# Nanobody contacts with 50S ribosomal protein L14e

Target, 50S ribosomal protein L14e: MILEKGRVCIVRRGRDFGKVCLILEAPKQKDFEIFVEGPKLKKCKKNVSHLWPLDLVVGSVKDIDKKVKI

Starting nanobody, numbered sequentially along the chain: QVQLVEYGGGSVQAGGYLRLSCVASGSISGLDYDGWYRQAPGKERELVASIFNGRIILYADSVKGRFTISRDNAKNTVYLQMNSLKPEDTAVYYCAAGNMRGDPRYYWGQGTQVTVSS

The predicted pose of the binder on its target:
Amino acid sequence: MILEKGRVCIVRRGRDFGKVCLILEAPKQKDFEIFVEGPKLKKCKKNVSHLWPLDLVVGSVKDIDKKVKI
Amino acid sequence: QVQLVEYGGGSVQAGGYLRLSCVASGSISGLDYDGWYRQAPGKERELVASIFNGRIILYADSVKGRFTISRDNAKNTVYLQMNSLKPEDTAVYYCAAGNMRGDPRYYWGQGTQVTVSS
Repeated sequence: MILEKGRVCIVRRGRDFGKVCLILEAPKQKDFEIFVEGPKLKKCKKNVSHLWPLDLVVGSVKDIDKKVKI
Repeated sequence: QVQLVEYGGGSVQAGGYLRLSCVASGSISGLDYDGWYRQAPGKERELVASIFNGRIILYADSVKGRFTISRDNAKNTVYLQMNSLKPEDTAVYYCAAGNMRGDPRYYWGQGTQVTVSS
């Protein structure tokens, strides 16, 4: 799955394990960290390898709760 | 290795129902992500429903309100209850599983045919 703006992910490492978020901006070549934000996750950087991408792209954090049952 | 086997496919009339199950066996410790995907002839495979850790659930818009994903951890089995079936639901259905703390890859079943006739 492509890491792109609005890609919904689950955090798979660290203290935020299991939290749902979206990618705020597509990573540039060689970027290891990207900004994410979710319903229970304030905007922060995450290592791209710490994200599990889902088959869902949305326009905003508000759309996550409409599409994903938590 | 992980093996996934789908059960419950078949043919039904429009408006009918089916229940699919996917039984996981092998090195299944740590599996916490499950999904149902489908592929109709000439179309790309698409997500139908997924469930993480028994609680985070996502449905495709085309099936929301009609399909329900659930998991029985004791049996290492994931289910897809399919109600109000339409001819457009005709596809091969695949189950998928993953371990979010492990390697970021899916294990796949072989698929089961679902056919919905008018």

All structures and binding effects described here are computed predictions, and none has been measured.

## The CDR3 and CDR2 loops

The first candidate sets R101->L and R105->Q against the starting design, and the predicted advantage goes to the starting design by a wide margin. In CDR3, binder R101 makes a backbone hydrogen bond to target R13 and lies against target F17, while R105 only grazes target W52. The candidate has no reliable modelled pose, so its contacts cannot be read. The start remains the working design.

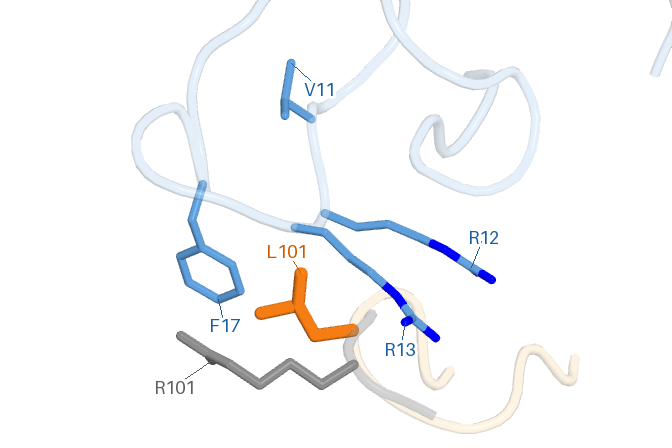
R101->L near target R12, R13 and F17, with the old side chain gray, the new one orange and the target's residues blue. The close-ups each come from a single predicted structure, whose polar contacts are dashed; the text counts only contacts that most of the models share.

With D34->M and F52->V, the binder is predicted to bind more tightly. In CDR2, binder F52 spans target I10, F17 and G18; the smaller V52 touches only I10, which binder I56 now reaches too. CDR1 position 34 has no steady contact before or after, and binder Y106 loses its hydrogen bond to target W52. A compact side chain may let CDR2 settle around I10, though neither substitution is tested alone. Both enter the working design.

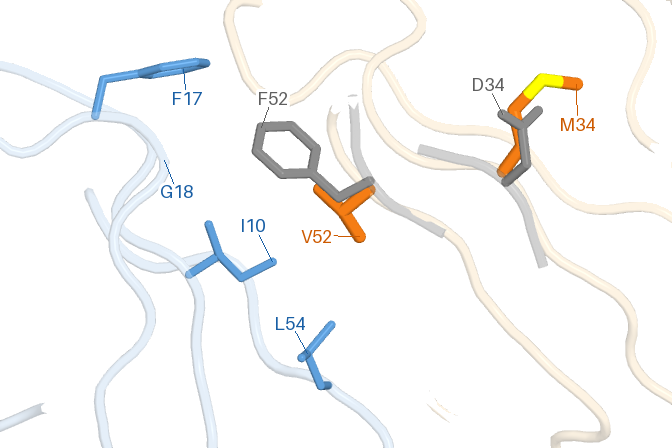
F52->V and D34->M with target I10, F17, G18 and L54.

Carrying G98->A and G102->R in CDR3, the binder is impaired in predicted binding. A98 gains contact with target W52, but R102 gives up the glycine's backbone hydrogen bond to target R12. Binder M100 loses its backbone bond to target R13, and binder Y33 and Y37 lose contact with target L54 and D55, respectively. An arginine beside two target arginines may push the loop away. The pair is dropped.

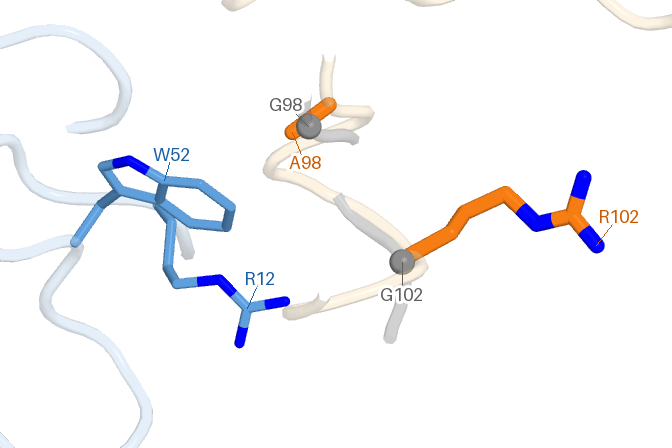
G102->R and G98->A with target R12 and W52.

## The target's L54 to L56 loop and K69

If the binder is given Y33->H and L58->M, it will likely bind much worse. In the working design, Y33 of CDR1 rests on target W52 and L54, and L58 of CDR2 meets target L56. Histidine is smaller than tyrosine and methionine more flexible than leucine, so either might fit these hydrophobic partners less well. No dependable pose emerges to tell us, and neither is kept.

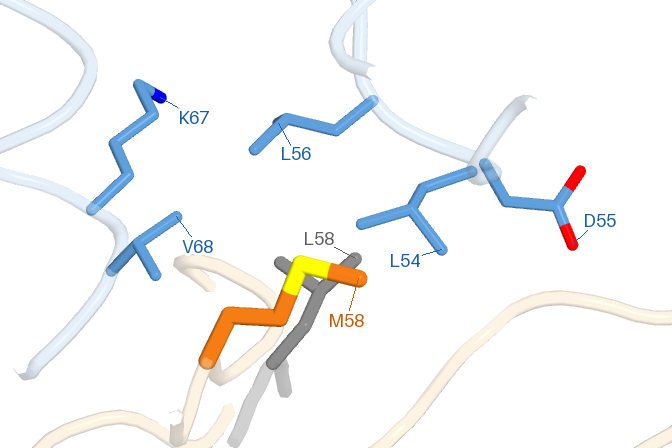
L58->M beside target L54, D55, L56, K67 and V68.

Should I57->L and L58->I be adopted, the target is expected to be held far more weakly. Binder position 57 keeps both its backbone-to-backbone hydrogen bond and its packing with target K69. I58 trades target L56 for L54 and V68, and binder Y106 regains its bond to target W52. The contacts hardly explain so large a loss, although moving a side-chain branch can alter both packing and backbone preference. The working design stays.

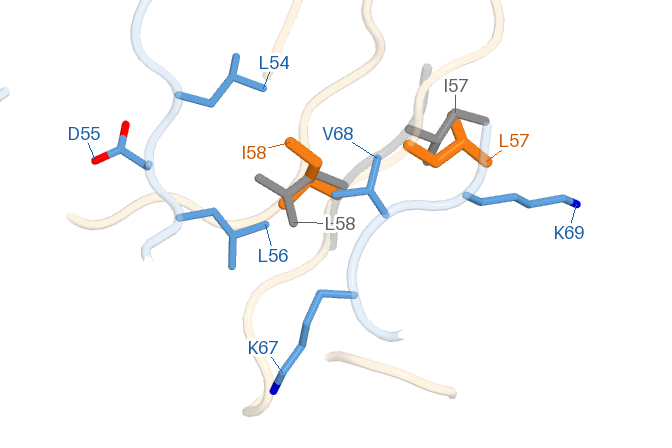
L58->I and I57->L with target L54, L56, V68 and K69.

## Around target R12, R13 and W52

Swap in N99->D and R101->D, and the model gives a much weaker binder. Acids might seem natural partners for target R12 and R13, yet neither forms a salt bridge. D99 merely brushes target W52, and D101 loses the arginine's backbone bond to R13 and its contact with target F17. Binder M100 also lets go of R13, while binder P104 gains contact with W52. Opposite charge apparently cannot replace a well-seated loop, and the pair is set aside.

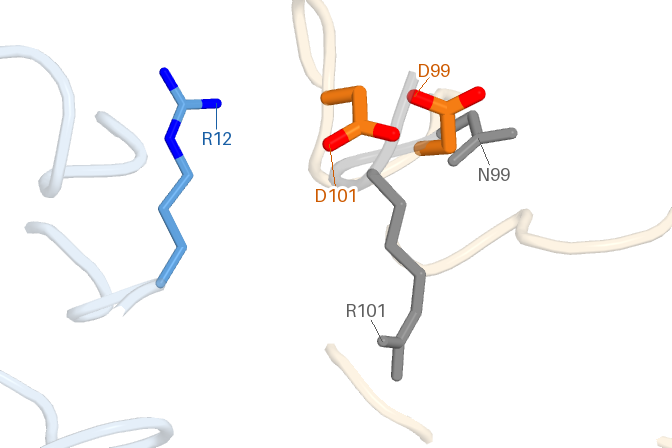
R101->D and N99->D near target R12, with the old binder laid onto the new pose.

Comparing L58->I and G102->D with the working design, the predicted advantage lies with the working design. This time I58 keeps target L56 while adding L54 and V68, and D102 preserves the backbone bond to target R12. The visible loss is again the bond from binder M100 to target R13. L58->I has now appeared in two weaker candidates, which casts suspicion on it without isolating it. Neither substitution is retained.

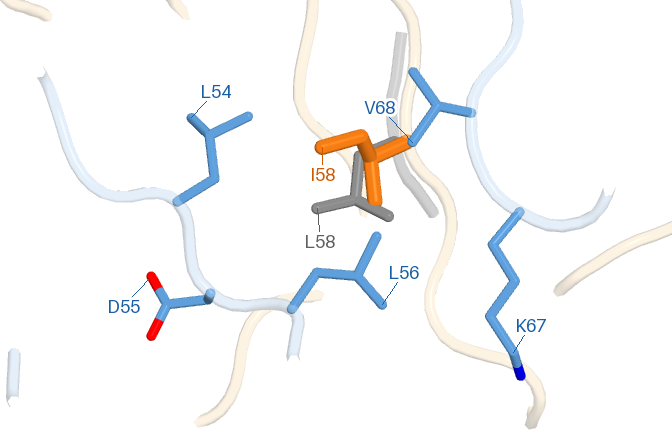
L58->I among target L54, D55, L56, K67 and V68.

As for D32->N and Y106->K, this binder is modelled to bind far more loosely. CDR1 position 32 only skims target F17 either way. In CDR3, Y106 lies against target W52, whereas K106 finds no steady partner. Binder P104 moves onto W52, but Y33 loses target L54, Y37 loses target D55, and M100 loses its bond to target R13. Such scattered losses suggest that the aromatic ring helps position the whole binder. The candidate is discarded.

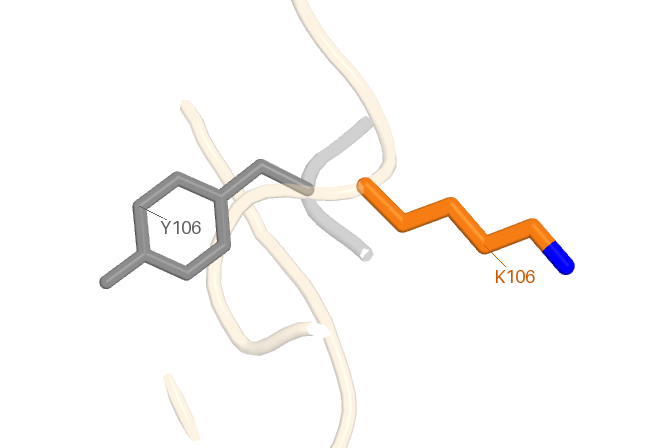
Y106->K with the old binder laid onto the new pose and no target residue close enough to be drawn.

## The hydrophobic surface around target I10

Carrying Y33->F and I56->F, the binder is severely impaired in predicted binding. The first substitution removes a hydroxyl from the ring that meets target W52 and L54. The second puts a bulky ring where the CDR2 isoleucine fits against target I10 and V20. Crowding is plausible, but the pose is too uncertain to show it, and the working design stands.

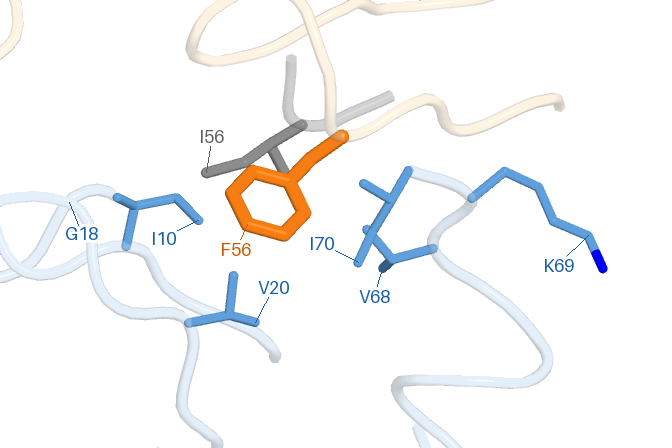
I56->F near target I10, G18, V20 and K69.

Given I56->V and G98->V, the binder will likely bind much worse. V56 shortens the side chain that reaches target I10 and V20, while V98 adds a branch where glycine sits just within reach of target W52. Again there is no trustworthy pose. Position 56 may need isoleucine's particular shape, though both its replacements came with a second change. Neither valine is kept.

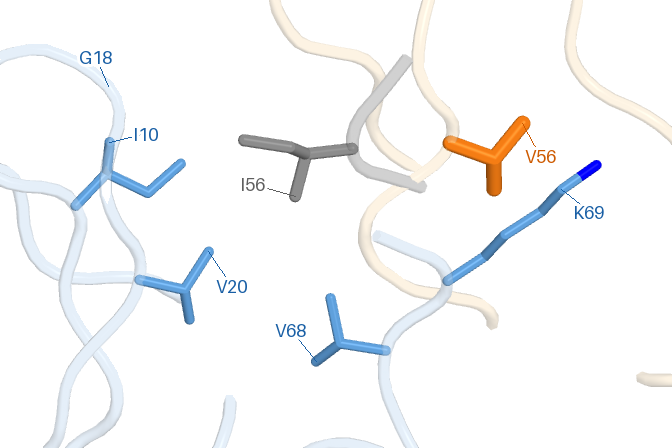
I56->V near target I10, G18 and V20, with the variant laid onto the earlier design's pose.

Should V52->D and M100->F be adopted, the predicted hold on the target becomes far weaker. Binder V52 contacts target I10, an unpromising partner for a charge. Binder M100 fits among target I10, F17 and W52 while its backbone bonds to R12 and R13, and a rigid ring may not follow methionine's path. With no credible pose these remain inferences, and the pair is rejected.

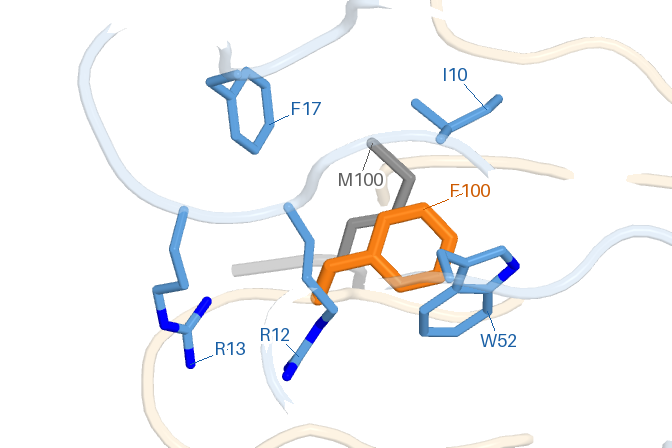
M100->F among target I10, R12, R13, F17 and W52, with the variant laid onto the earlier design's pose.

## The edges near target G18, F17 and R12

Swap in R55->N and G102->E, and the binder is predicted to bind about as well as the working design. CDR2 position 55 makes only glancing contacts with target K69 and I70 in both forms, and loses a faint one with G18. E102 keeps the backbone bond to target R12, and binder P104 gains contact with that arginine. Position 102 therefore seems able to take a side chain when the loop's backbone bonds survive. With no gain, the working design is unchanged.

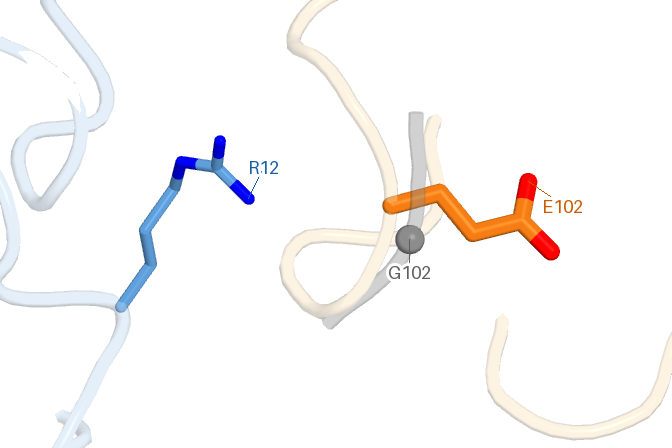
G102->E beside target R12.

For N53->L and R105->G versus the working design, the predicted advantage goes to the candidate. In CDR2, N53 only brushes target F17 and G18, whereas L53 settles against the F17 ring, which binder position 52 left when it became valine. Position 105 stays marginal to target W52, and binder Y33 loses target L54. Covering an aromatic ring with leucine is a likely benefit, though removing a positive charge near this arginine-bearing surface may also help. Both substitutions join the working design.

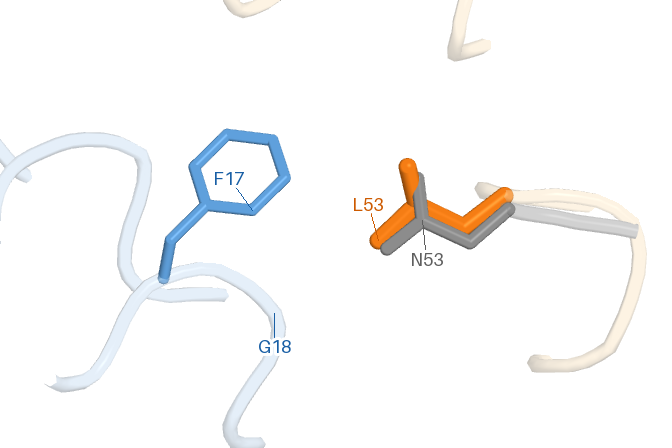
N53->L beside target F17 and G18.

With L53->N and N99->R, the binder is expected to bind far more loosely. Restoring asparagine reduces the contact with target F17 to a light touch. R99 gains a backbone bond to target R12, but brings positive charge close to it. The result fits a useful role for L53, although R99 could account for much of the loss. L53 and N99 stay.

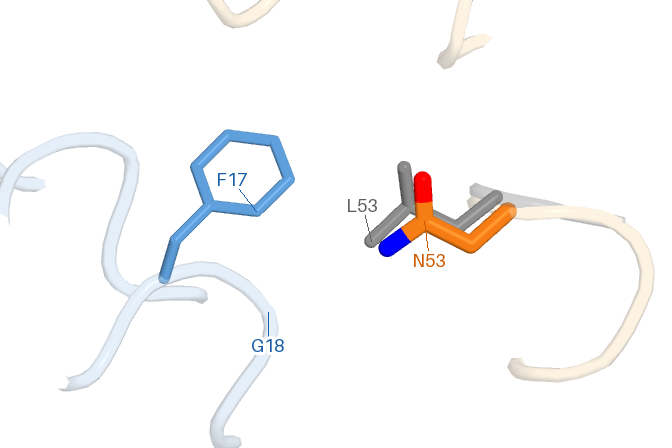
L53->N beside target F17 and G18.

## Target W52 and the neighboring contacts

Carrying Y33->L and M100->E, the binder is greatly impaired in modelled binding. L33 still meets target W52. E100 forms salt bridges with target R12 and R13, and binder D32 gains a salt bridge to R12 and contact with W52. However, position 100 loses target I10 and F17 along with its backbone bonds. Binder R101 loses R13 and F17, and G102 loses R12. The new ion pairs apparently do not repay the lost packing and backbone bonding, so the pair is dropped.

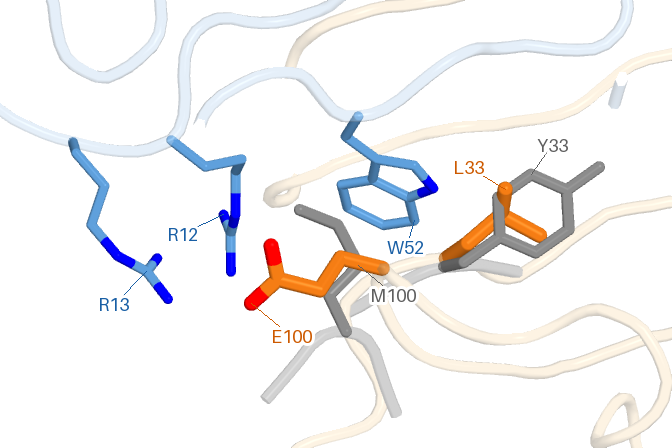
M100->E and Y33->L with target R12, R13 and W52, the old binder laid onto the new pose.

If the binder takes Y33->I and I57->V, it will likely bind much worse. I33 still touches target W52, and V57 keeps the backbone bond to target K69 but no longer packs against it. Binder V52 loses target I10, and L58 shifts from target L56 to L54. Binder L53 gains target G18 and Y106 bonds to W52, yet CDR2 seems to sit less well overall. Neither substitution is carried forward.

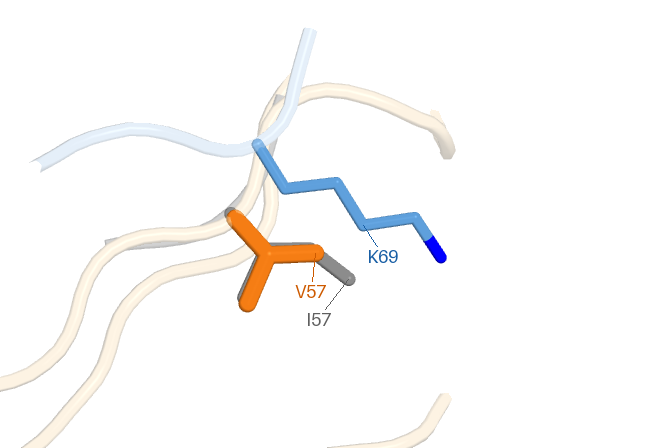
I57->V beside target K69.

Should M100->H and D103->I be adopted, the target is predicted to be held far more weakly. H100 retains the backbone bonds to target R12 and R13 and the contact with F17, but loses methionine's packing with I10, R12 and W52. Binder R101 slips off F17, while position 103 stays peripheral to R12. Backbone bonds alone thus appear insufficient without the hydrophobic filling. The working design is retained.

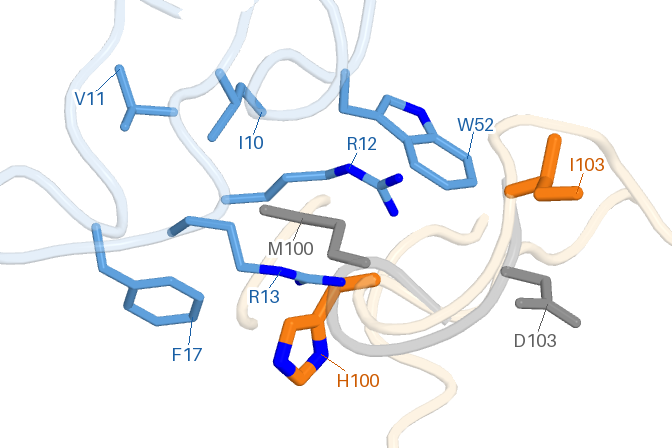
M100->H and D103->I with target I10, R12, R13, F17 and W52.

## What the target wants from a binder

The best design carries D34->M, F52->V, N53->L and R105->G. Its predicted binding is far better than that of the start, and its interface is modelled with confidence.

Final sequence: QVQLVEYGGGSVQAGGYLRLSCVASGSISGLDYMGWYRQAPGKERELVASIVLGRIILYADSVKGRFTISRDNAKNTVYLQMNSLKPEDTAVYYCAAGNMRGDPGYYWGQGTQVTVSS

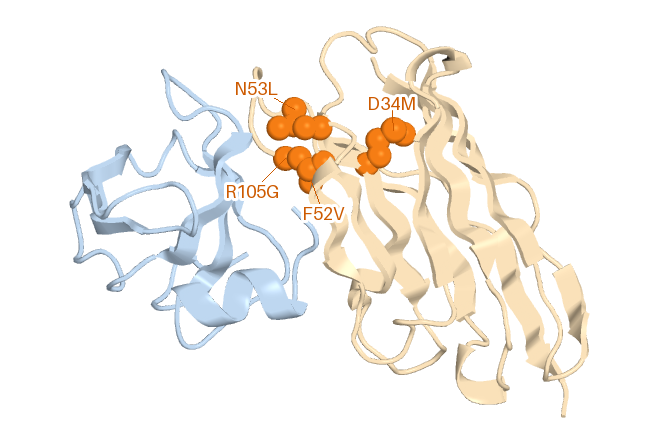
The final complex, with the target pale blue, the binder pale orange and the side chains that differ from the start as orange spheres.

The predictions favor hydrophobic cover for target I10, F17, V20 and W52. On the binder, this means flexible methionine at 100, compact valine at 52, leucine at 53, isoleucine at 56, and tyrosines at 33 and 106 against W52. They also favor I57 against target K69 and L58 against target L56. Since substitutions came in pairs, these individual preferences are inferred.

The favored polar contacts rely heavily on backbone: binder positions 100 to 102 bond to target R12 and R13, I57 pairs with target K69, and R55 reaches the backbone of target G18 in the final model. The framework contributes Y37 and L47 at target D55, D61 in a salt bridge with target K67, and K64 at the backbone of target K66, none of which was varied.

The predictions argue against exchanging hydrophobic contacts for charges, adding arginine at binder 99 or 102, and reshaping the side chains at 33 and 56 to 58, even conservatively. Above all, they favor keeping M100 in its hydrophobic setting with the CDR3 backbone still bonded to target R12 and R13.